# Mutations in an antibody Fv against a MarR family regulator

The target is a MarR family transcriptional regulator from Burkholderiales.

Target sequence: MTTQPEKNSAYLKFLNLVKALREMPTFPVMDATEERLLHHLESAWMAGKQVTVLEAMQLDAETSPATVHRRLKTLRKKGLITLTVDESDNRVKYVSATALATEYFAQLNNALIAATKGT

Starting Fv, numbered sequentially along each chain: VH: EVQLVESGGGLVQPGGSLRLSCVASGLTSGIYYMSWVRQAPGKGLEWVSAILIVLGITYYSDSVKGRFTISRDSSMNTLYLQMDSLRVEDTAVYFCARSIPAELRKGRGGMAALEYWGQGTLVTVSS VL: QSVVTQPPSVSAAPGQKVTISCSGGSFGSSIGAVSWYQQLPGTAPKLLIYDNSKRPSGIPDRFSGSKSGTSATLDITGLQTGDEADYYCGTLDRSRAAVVFGGGTKLTVL

Predicted starting complex, target first:
């Protein structure tokens, strides 16, 4: 069996760190649709966008809007997003990250950095 | 051969502080937790704290939150437990333990799967 | 109440089988993945079983584990006098982000 350090893959290390993050006792279990939706939301938020519920329902072209709407509800129940009603139009709701989601994405970034350092 | 050696135990008065160390040798690379587990004389095991070493994410039992701090050094070969505001009920042998790496397990519960253990260091809190 | 319950003691003769139970009444409908530890007198714990039923390298197959719902068991067959020890189960309590050990079971080999 070869245990040499030079055979480590940064990609495999990253995948295992993400696995460890997803298995943390403080992190809720997500299904694949919830995970894709959360990552689409993060991409929009990092581009500076304020995302409405209606806009969120269009982020995942591979999933029906009804299914996405249902997953927004479960992400909210899991503490990963919040909804905020528009001050001027109570029919408009914005989707925002919670501290839990913000911490998760910060730790994904830390995992990527750690994986590329070979440790 | 993974070996874990605890030190820093001793006699301290209630309200005092101690810092425990655990020096690890023979570690392989991997994604694992390090933990402190204690055992009061004649009693069972009680989990105290854990850290996911590579990322530095920490966890504490309710009995020690706010009083104890787990950390590791920059080499990640030495684990620490800073114990403040010590109480008589903190009297125990303190073990250092390492989990099975995430690479060798399927999912969930890795913090509870403690593969390697040190010999323990005794902490006595007494007036 | 952080309770994972084990019987305080069990006993059997050499060559026999014992079953040690571990139940999590405070975990609602089920407990998490279970580990089992052996602690010989005056020594550190030793991992016997992880992920409910897996054995680390070097643990003989006369030690086996299983889990069903809110309870888990450790089976020890072919008992030897050297098996006389304290046995602990441990699991992750996700709601508290904490590891919980059972109270321990003293095995006496008569």
């Amino acid at each position: 069996m070869t245990t040499q350090p030079e055979k480590n893959s940064a990609y495999l290390k990253f995948l295992n760190l993400v696995k460890a993050l997803r298995e943390m006792p403080t992190f809720p279990v997500m299904d694949a649709t919830e995970e894709r939706l959360l990552h689409h939301l993060e991409s929009a938020w990092m581009a500076g966008k304020q995302v409405t519920v209606l806009e969120a329902m269009q982020l995942d072209a591979e999933t029906s809007p009804a299914t996405v709407h249902r997953r927004l509800k479960t992400l909210r129940k899991k503490g990963l997003i919040t909804l905020t009603v528009d001050e001027s139009d109570n029919r408009v709701k914005y989707v925002s990250a919670t501290a839990l989601a913000t911490e998760y994405f910060a730790q994904l970034n830390n995992a990527l950095i750690a994986a590329t350092k070979g440790t | 051969e993974v070996q874990l050696v605890e030190s820093g135990g001793g006699l301290v008065q209630p309200g005092g502080s101690l810092r425990l160390s655990c020096v690890a040798s023979g570690l392989t690379s991997g994604i694992y937790y390090m933990s402190w587990v204690r055992q009061a004389p004649g009693k069972g095991l009680e989990w105290v704290s854990a850290i996911l070493i590579v990322l530095g994410i920490t966890y504490y039992s309710d009995s020690v939150k706010g009083r104890f701090t787990i950390s590791r050094d920059s080499s990640m070969n030495t684990l620490y437990l800073q114990m403040d505001s010590l109480r008589v009920e903190d009297t125990a042998v303190y073990f250092c333990a390492r989990s099975i790496p995430a690479e060798l397990r399927k999912g969930r519960g890795g913090m509870a799967a403690l593969e390697y253990w040190g010999q323990g260091t005794l902490v006595t809190v007494s007036s | 109440q952080s309770v994972v319950t084990q019987p305080p003691s069990v006993s059997a003769a050499p060559g026999q089988k014992v079953t040690i139970s571990c139940s999590g009444g405070s975990f609602g409908s089920s407990i998490g993945a279970v580990s089992w530890y052996q602690q010989l007198p005056g020594t550190a714990p030793k991992l016997l079983i992880y992920d409910n039923s897996k054995r680390p390298s070097g643990i003989p197959d006369r030690f086996s584990g299983s889990k069903s719902g809110t309870s888990a068991t450790l089976d020890i067959t072919g008992l030897q006098t050297g098996d006389e020890a304290d046995y602990y189960c441990g699991t992750l309590d996700r709601s508290r982000a904490a590891v919980v050990f059972g109270g321990g079971t003293k095995l006496t080999v008569l």

All structures and binding effects are computed and would need experimental confirmation.

## 1. VH Ser29 and Ile57

This variant has leucine in place of Ser29 (CDR-H1), which makes no steady contact, and arginine in place of Ile57 (CDR-H2), which touches target Met24 and Gln107. Its predicted binding is judged worse than that of the starting baseline. No reliable pose emerges. A charge beside Met24 may be costly, but neither mutation is isolated.

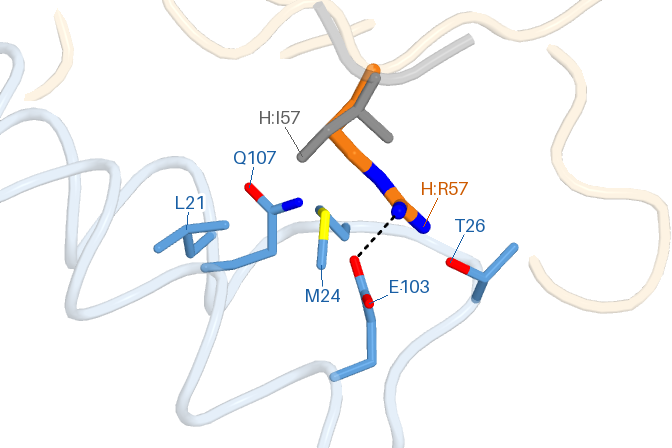
Arginine in place of VH Ile57 near target Met24 and Gln107, with the old side chain gray, the new one orange and target residues blue. Each close-up shows one of several predicted models, with close polar atoms joined by dashes; the text goes by what most predictions agree on, which may be fewer bonds.

## 2. VH Ile31

Serine goes in place of Ile31 (CDR-H1), which rests against target Asn16 and Leu17. Predicted affinity goes up, and the variant becomes the baseline. Ser31 hydrogen-bonds to the backbone of both residues, while VH Ala102 settles against target Lys19 and Ala20. A smaller side chain probably lets the loops fit this helix better.

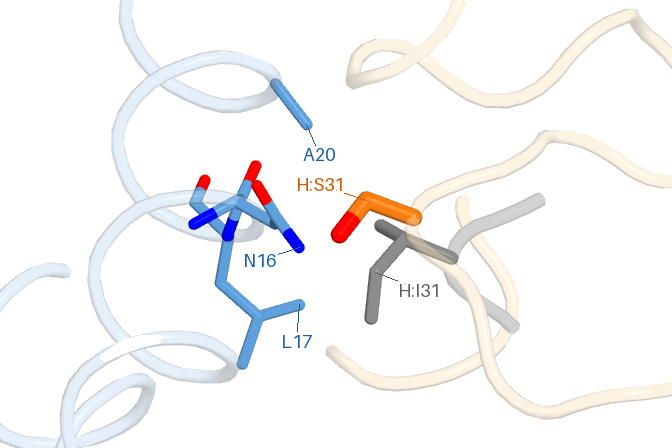
Serine in place of VH Ile31, with target Asn16, Leu17 and Ala20.

## 3. VH Gly30

With serine in place of Gly30 (CDR-H1), which has no steady partner, the complex is expected to form about as readily, so the baseline stands. Ser30 hydrogen-bonds to target Glu6 and touches Lys13 and Leu17. However, VH Ser31 loses its hydrogen bonds and VH Glu103 approaches the like-charged Glu6, perhaps cancelling the gain.

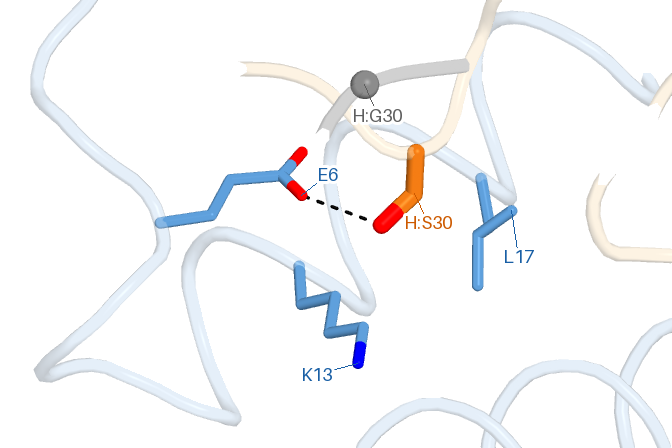
Serine in place of VH Gly30, with target Glu6, Lys13 and Leu17.

## 4. VH Leu52

Tyrosine goes in place of Leu52 (CDR-H2), which contacts target Ala20. The modelled interface is plausibly less stable, and the mutation is dropped. Tyr52 touches target Leu17, Ala20 and Leu21 and hydrogen-bonds to the Leu17 backbone, but VH Leu55 loses target Ala111. The ring may displace neighbouring packing.

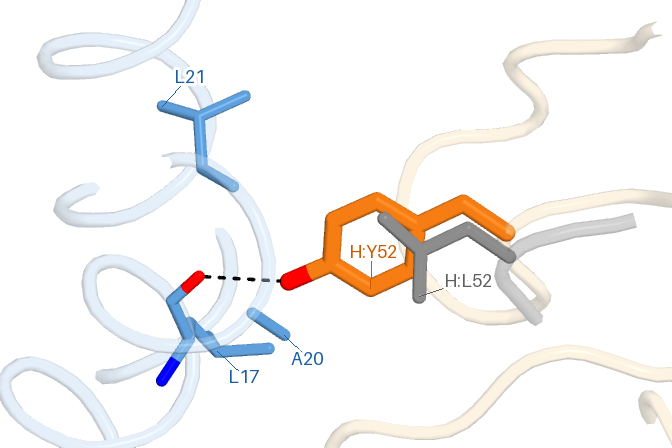
Tyrosine in place of VH Leu52, with target Leu17, Ala20 and Leu21.

## 5. VH Tyr33 and VL Arg94

Serine goes in place of both Tyr33 (CDR-H1) and Arg94 (CDR-L3). Tyr33 grazes target Met24 and Pro25, while Arg94 touches Pro25 and hydrogen-bonds to the backbone of Glu23, Met24 and Phe27. Computed binding is judged worse than the baseline's. Ser33 has no steady contact and Ser94 only brushes Pro25. Serine seems too short to hold this loop, though either mutation could be responsible.

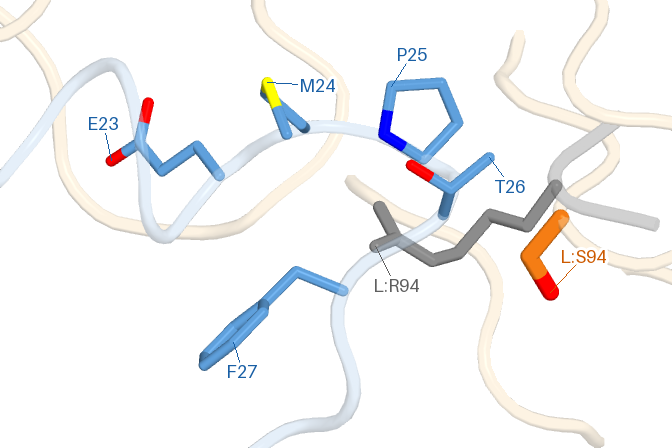
Serine in place of VL Arg94, with target Glu23 through Phe27.

## 6. VH Ser31 and Ala102

This variant has phenylalanine in place of Ser31, which hydrogen-bonds to target Asn16 and Leu17, and valine in place of Ala102 (CDR-H3), which lies against target Lys19 and Ala20. Predicted affinity goes down sharply, and the baseline stays. The binder cannot be placed reliably, possibly because one or both larger side chains crowd the helix.

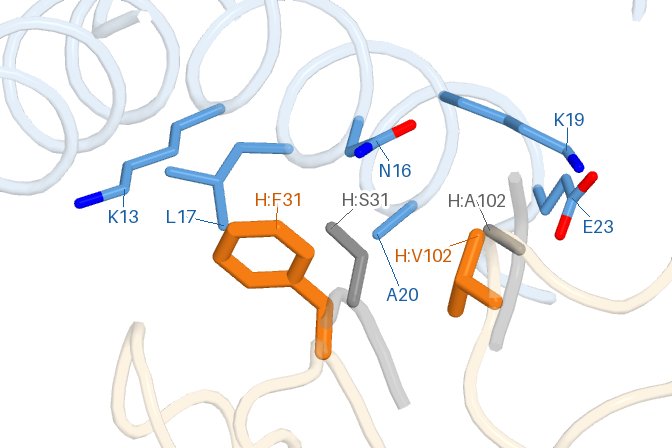
Phenylalanine in place of VH Ser31 and valine in place of VH Ala102, with target Asn16, Leu17, Lys19 and Ala20.

## 7. VH Leu55 and Glu103

Tyrosine goes in place of Leu55 (CDR-H2), which touches target Leu21, Asn110 and Ala111, and asparagine in place of Glu103 (CDR-H3), which touches target Asn16. The complex is expected to form far less readily, and neither is kept. The pose is uncertain. Tyrosine may not fit between the helices, but its effect is not isolated.

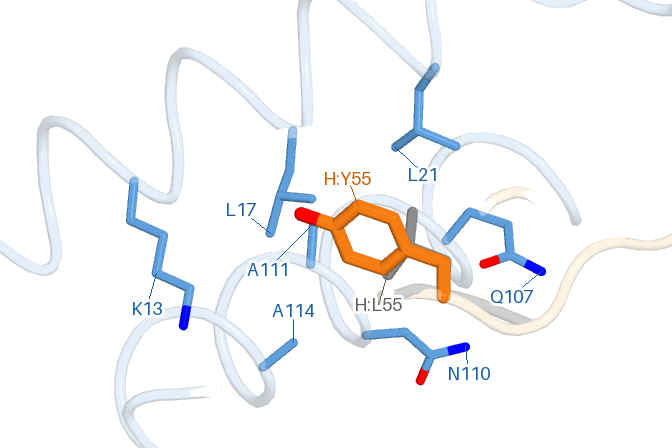
Tyrosine in place of VH Leu55, laid onto the earlier pose, with target Leu21, Asn110 and Ala111.

## 8. VH Ile53 and VL Leu92

Leucine goes in place of Ile53 (CDR-H2), which has no steady contact, and valine in place of Leu92 (CDR-L3), which meets target Pro25. The modelled interface is plausibly more stable, and both mutations join the baseline. Leu53 remains off the target, Val92 still meets Pro25, and VH Ala102 loses its packing against target Lys19. These contacts do not explain the gain.

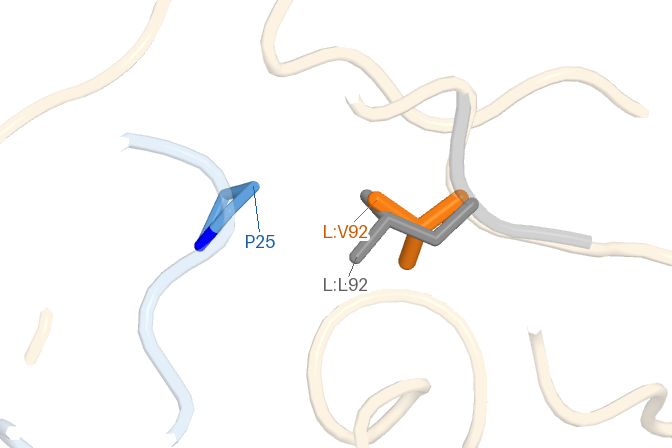
Valine in place of VL Leu92, with target Pro25.

## 9. VH Ile57

Threonine goes in place of Ile57, which spans target Met24 and Gln107. Predicted binding is judged far worse than the baseline's. Thr57 keeps Met24 but loses Gln107. VH Leu52 also loses Met24, and VH Arg108 loses hydrogen bonds to the Met24 and Phe27 backbone. Isoleucine's nonpolar bulk probably supports this whole patch.

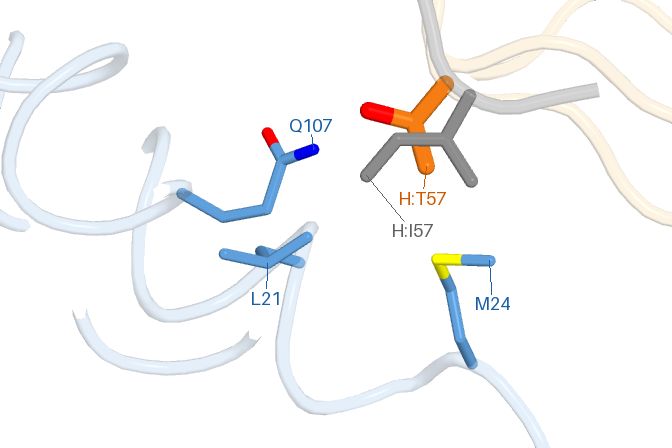
Threonine in place of VH Ile57, with target Leu21, Met24 and Gln107.

## 10. VH Ser31 and Leu52

This variant has leucine in place of Ser31, which hydrogen-bonds to target Asn16 and Leu17, and isoleucine in place of Leu52, which contacts target Ala20 and Met24. Predicted affinity falls steeply, and both are discarded. No dependable pose is found. The result fits a preference for a small residue at 31, although Ile52 may contribute.

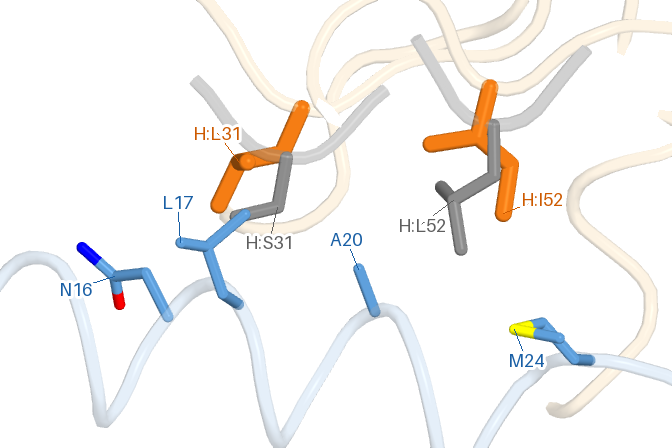
Leucine in place of VH Ser31 and isoleucine in place of VH Leu52, with target Asn16, Leu17, Ala20 and Met24.

## 11. VH Tyr59 and Arg108

Histidine goes in place of Tyr59 (CDR-H2), which touches target Pro25 and hydrogen-bonds to Thr26. Tyrosine goes in place of Arg108 (CDR-H3), which hydrogen-bonds to the backbone of target Arg22, Met24 and Phe27. The complex is expected to form less readily, so the baseline holds. His59 touches Met24 and Pro25, while Tyr108 merely skims Glu23. Hydrogen bonds lost at either position could explain the decline.

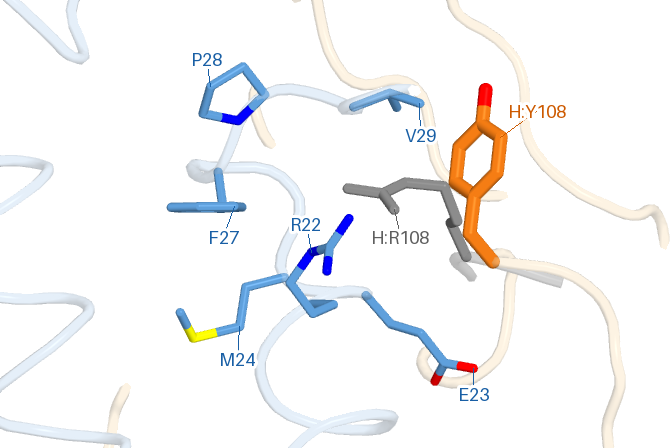
Tyrosine in place of VH Arg108, with target Arg22, Glu23, Met24 and Phe27.

## 12. VH Ile57 and Arg108

Tyrosine goes in place of Ile57, which contacts target Met24 and Gln107, and phenylalanine in place of Arg108, which bonds to the target loop's backbone. The modelled interface is plausibly far less stable, and neither is retained. The binder shifts, leaving Tyr57 grazing target Met46 and Phe108 without a steady partner. Phenylalanine cannot donate arginine's hydrogen bonds, and tyrosine may fit poorly at 57.

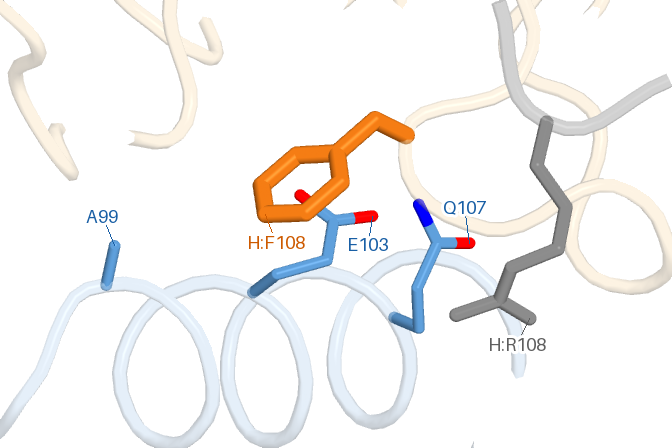
Phenylalanine in place of VH Arg108, with the old binder laid onto the new pose and target Ala99, Glu103 and Gln107 drawn.

## 13. VH Ser29

Histidine goes in place of Ser29, which lightly touches target Lys13 and Thr119. Computed binding is judged equivalent, and the baseline is unchanged. His29 rests against Thr119, the target's last residue, a peripheral contact that probably adds little.

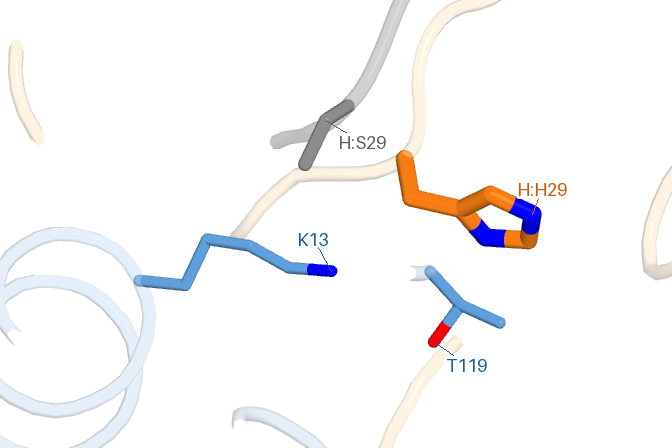
Histidine in place of VH Ser29, with target Lys13 and Thr119.

## 14. VH Leu52

Asparagine goes in place of Leu52, which contacts target Ala20 and Met24. Predicted affinity drops sharply, and the baseline stays. Asn52 hardly reaches Ala20, the pose moves, and VH Ser31 loses its hydrogen bonds. Although similar to leucine in size, a polar amide probably suits this nonpolar surface poorly.

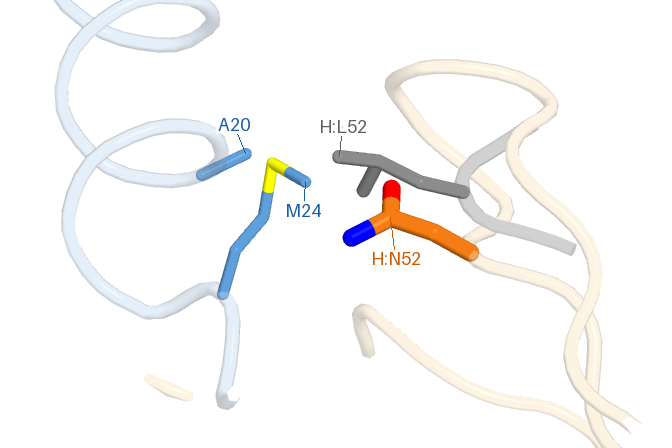
Asparagine in place of VH Leu52, with target Ala20 and Met24.

## 15. VH Leu52 and VL Arg94

This variant has isoleucine in place of Leu52, beside target Ala20 and Met24, and tryptophan in place of Arg94, which touches target Pro25 and hydrogen-bonds to the Phe27 backbone. The complex is expected to form less readily, and neither is kept. Ile52 retains leucine's partners, while Trp94 spreads over the target loop and bonds to the Met24 and Phe27 backbone. VH Arg108 loses its bond to Met24 and VH Tyr59 its bond to Thr26. The indole may displace these neighbours, though Ile52 could also be responsible.

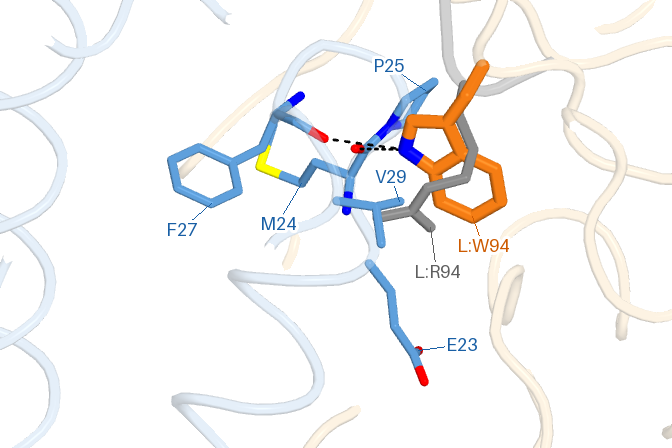
Tryptophan in place of VL Arg94, with the old binder laid onto the new pose and target Glu23, Met24, Pro25, Phe27 and Val29 drawn.

## 16. VH Ser29 and Gly30

Histidine goes in place of Ser29, which grazes target Lys13 and Thr119, and serine in place of Gly30, which has no steady contact. The modelled interface is plausibly more stable, and the pair enters the baseline. His29 has no steady partner, while Ser30 touches Lys13. VH Ser31 loses its hydrogen bonds, but VH Glu103 gains one to target Asn16 and VH Ala102 regains packing against Lys19. Neither mutation helped alone (Ser30 on an earlier baseline), so together they may reseat CDR-H1.

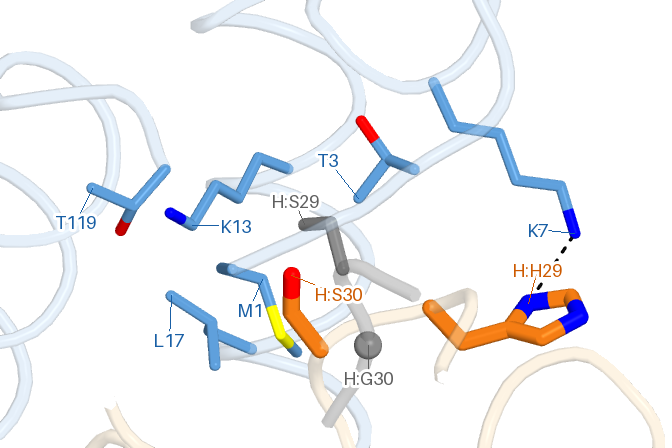
Histidine in place of VH Ser29 and serine in place of VH Gly30, with target residues including Lys13, Leu17 and Thr119.

## Final design and target preferences

The best design carries VH His29, Ser30, Ser31 and Leu53 with VL Val92. It has a confidently modelled interface and is predicted to bind far better than the starting Fv.

Final sequence: VH: EVQLVESGGGLVQPGGSLRLSCVASGLTHSSYYMSWVRQAPGKGLEWVSAILLVLGITYYSDSVKGRFTISRDSSMNTLYLQMDSLRVEDTAVYFCARSIPAELRKGRGGMAALEYWGQGTLVTVSS VL: QSVVTQPPSVSAAPGQKVTISCSGGSFGSSIGAVSWYQQLPGTAPKLLIYDNSKRPSGIPDRFSGSKSGTSATLDITGLQTGDEADYYCGTVDRSRAAVVFGGGTKLTVL

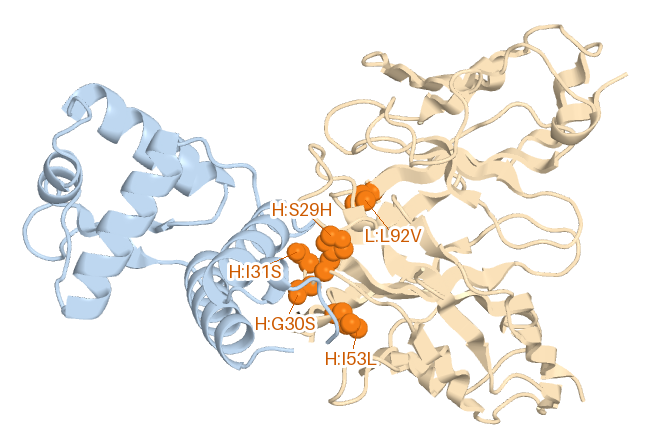
The final complex, with the target pale blue, the binder pale orange and side chains that differ from the start as orange spheres.

Along the target helix from Lys13 to Glu23, the predictions favor small residues at VH 31 and probably 102. Ser31's size may matter more than its hydrogen bonds, which the final design lacks. VH Glu103 bonds to target Asn16, and VH Arg105 forms a salt bridge with target Glu23.

Over target Leu17, Ala20, Leu21, Met24 and the helix bearing Gln107 and Ala111, they favor aliphatic side chains: VH Leu52, Val54, Leu55 and Ile57. At the loop from Met24 to Val29, they favor keeping the hydrogen-bond donors VH Tyr59, VH Arg108 and VL Arg94, with nonpolar VH Met111, VL Val92 and VL Ala97 around Pro25.

The predictions argue against polar or aromatic replacements in the aliphatic CDR-H2 cluster, bulk at VH 31 and loss of either loop-binding arginine, although much of this evidence comes from paired mutations.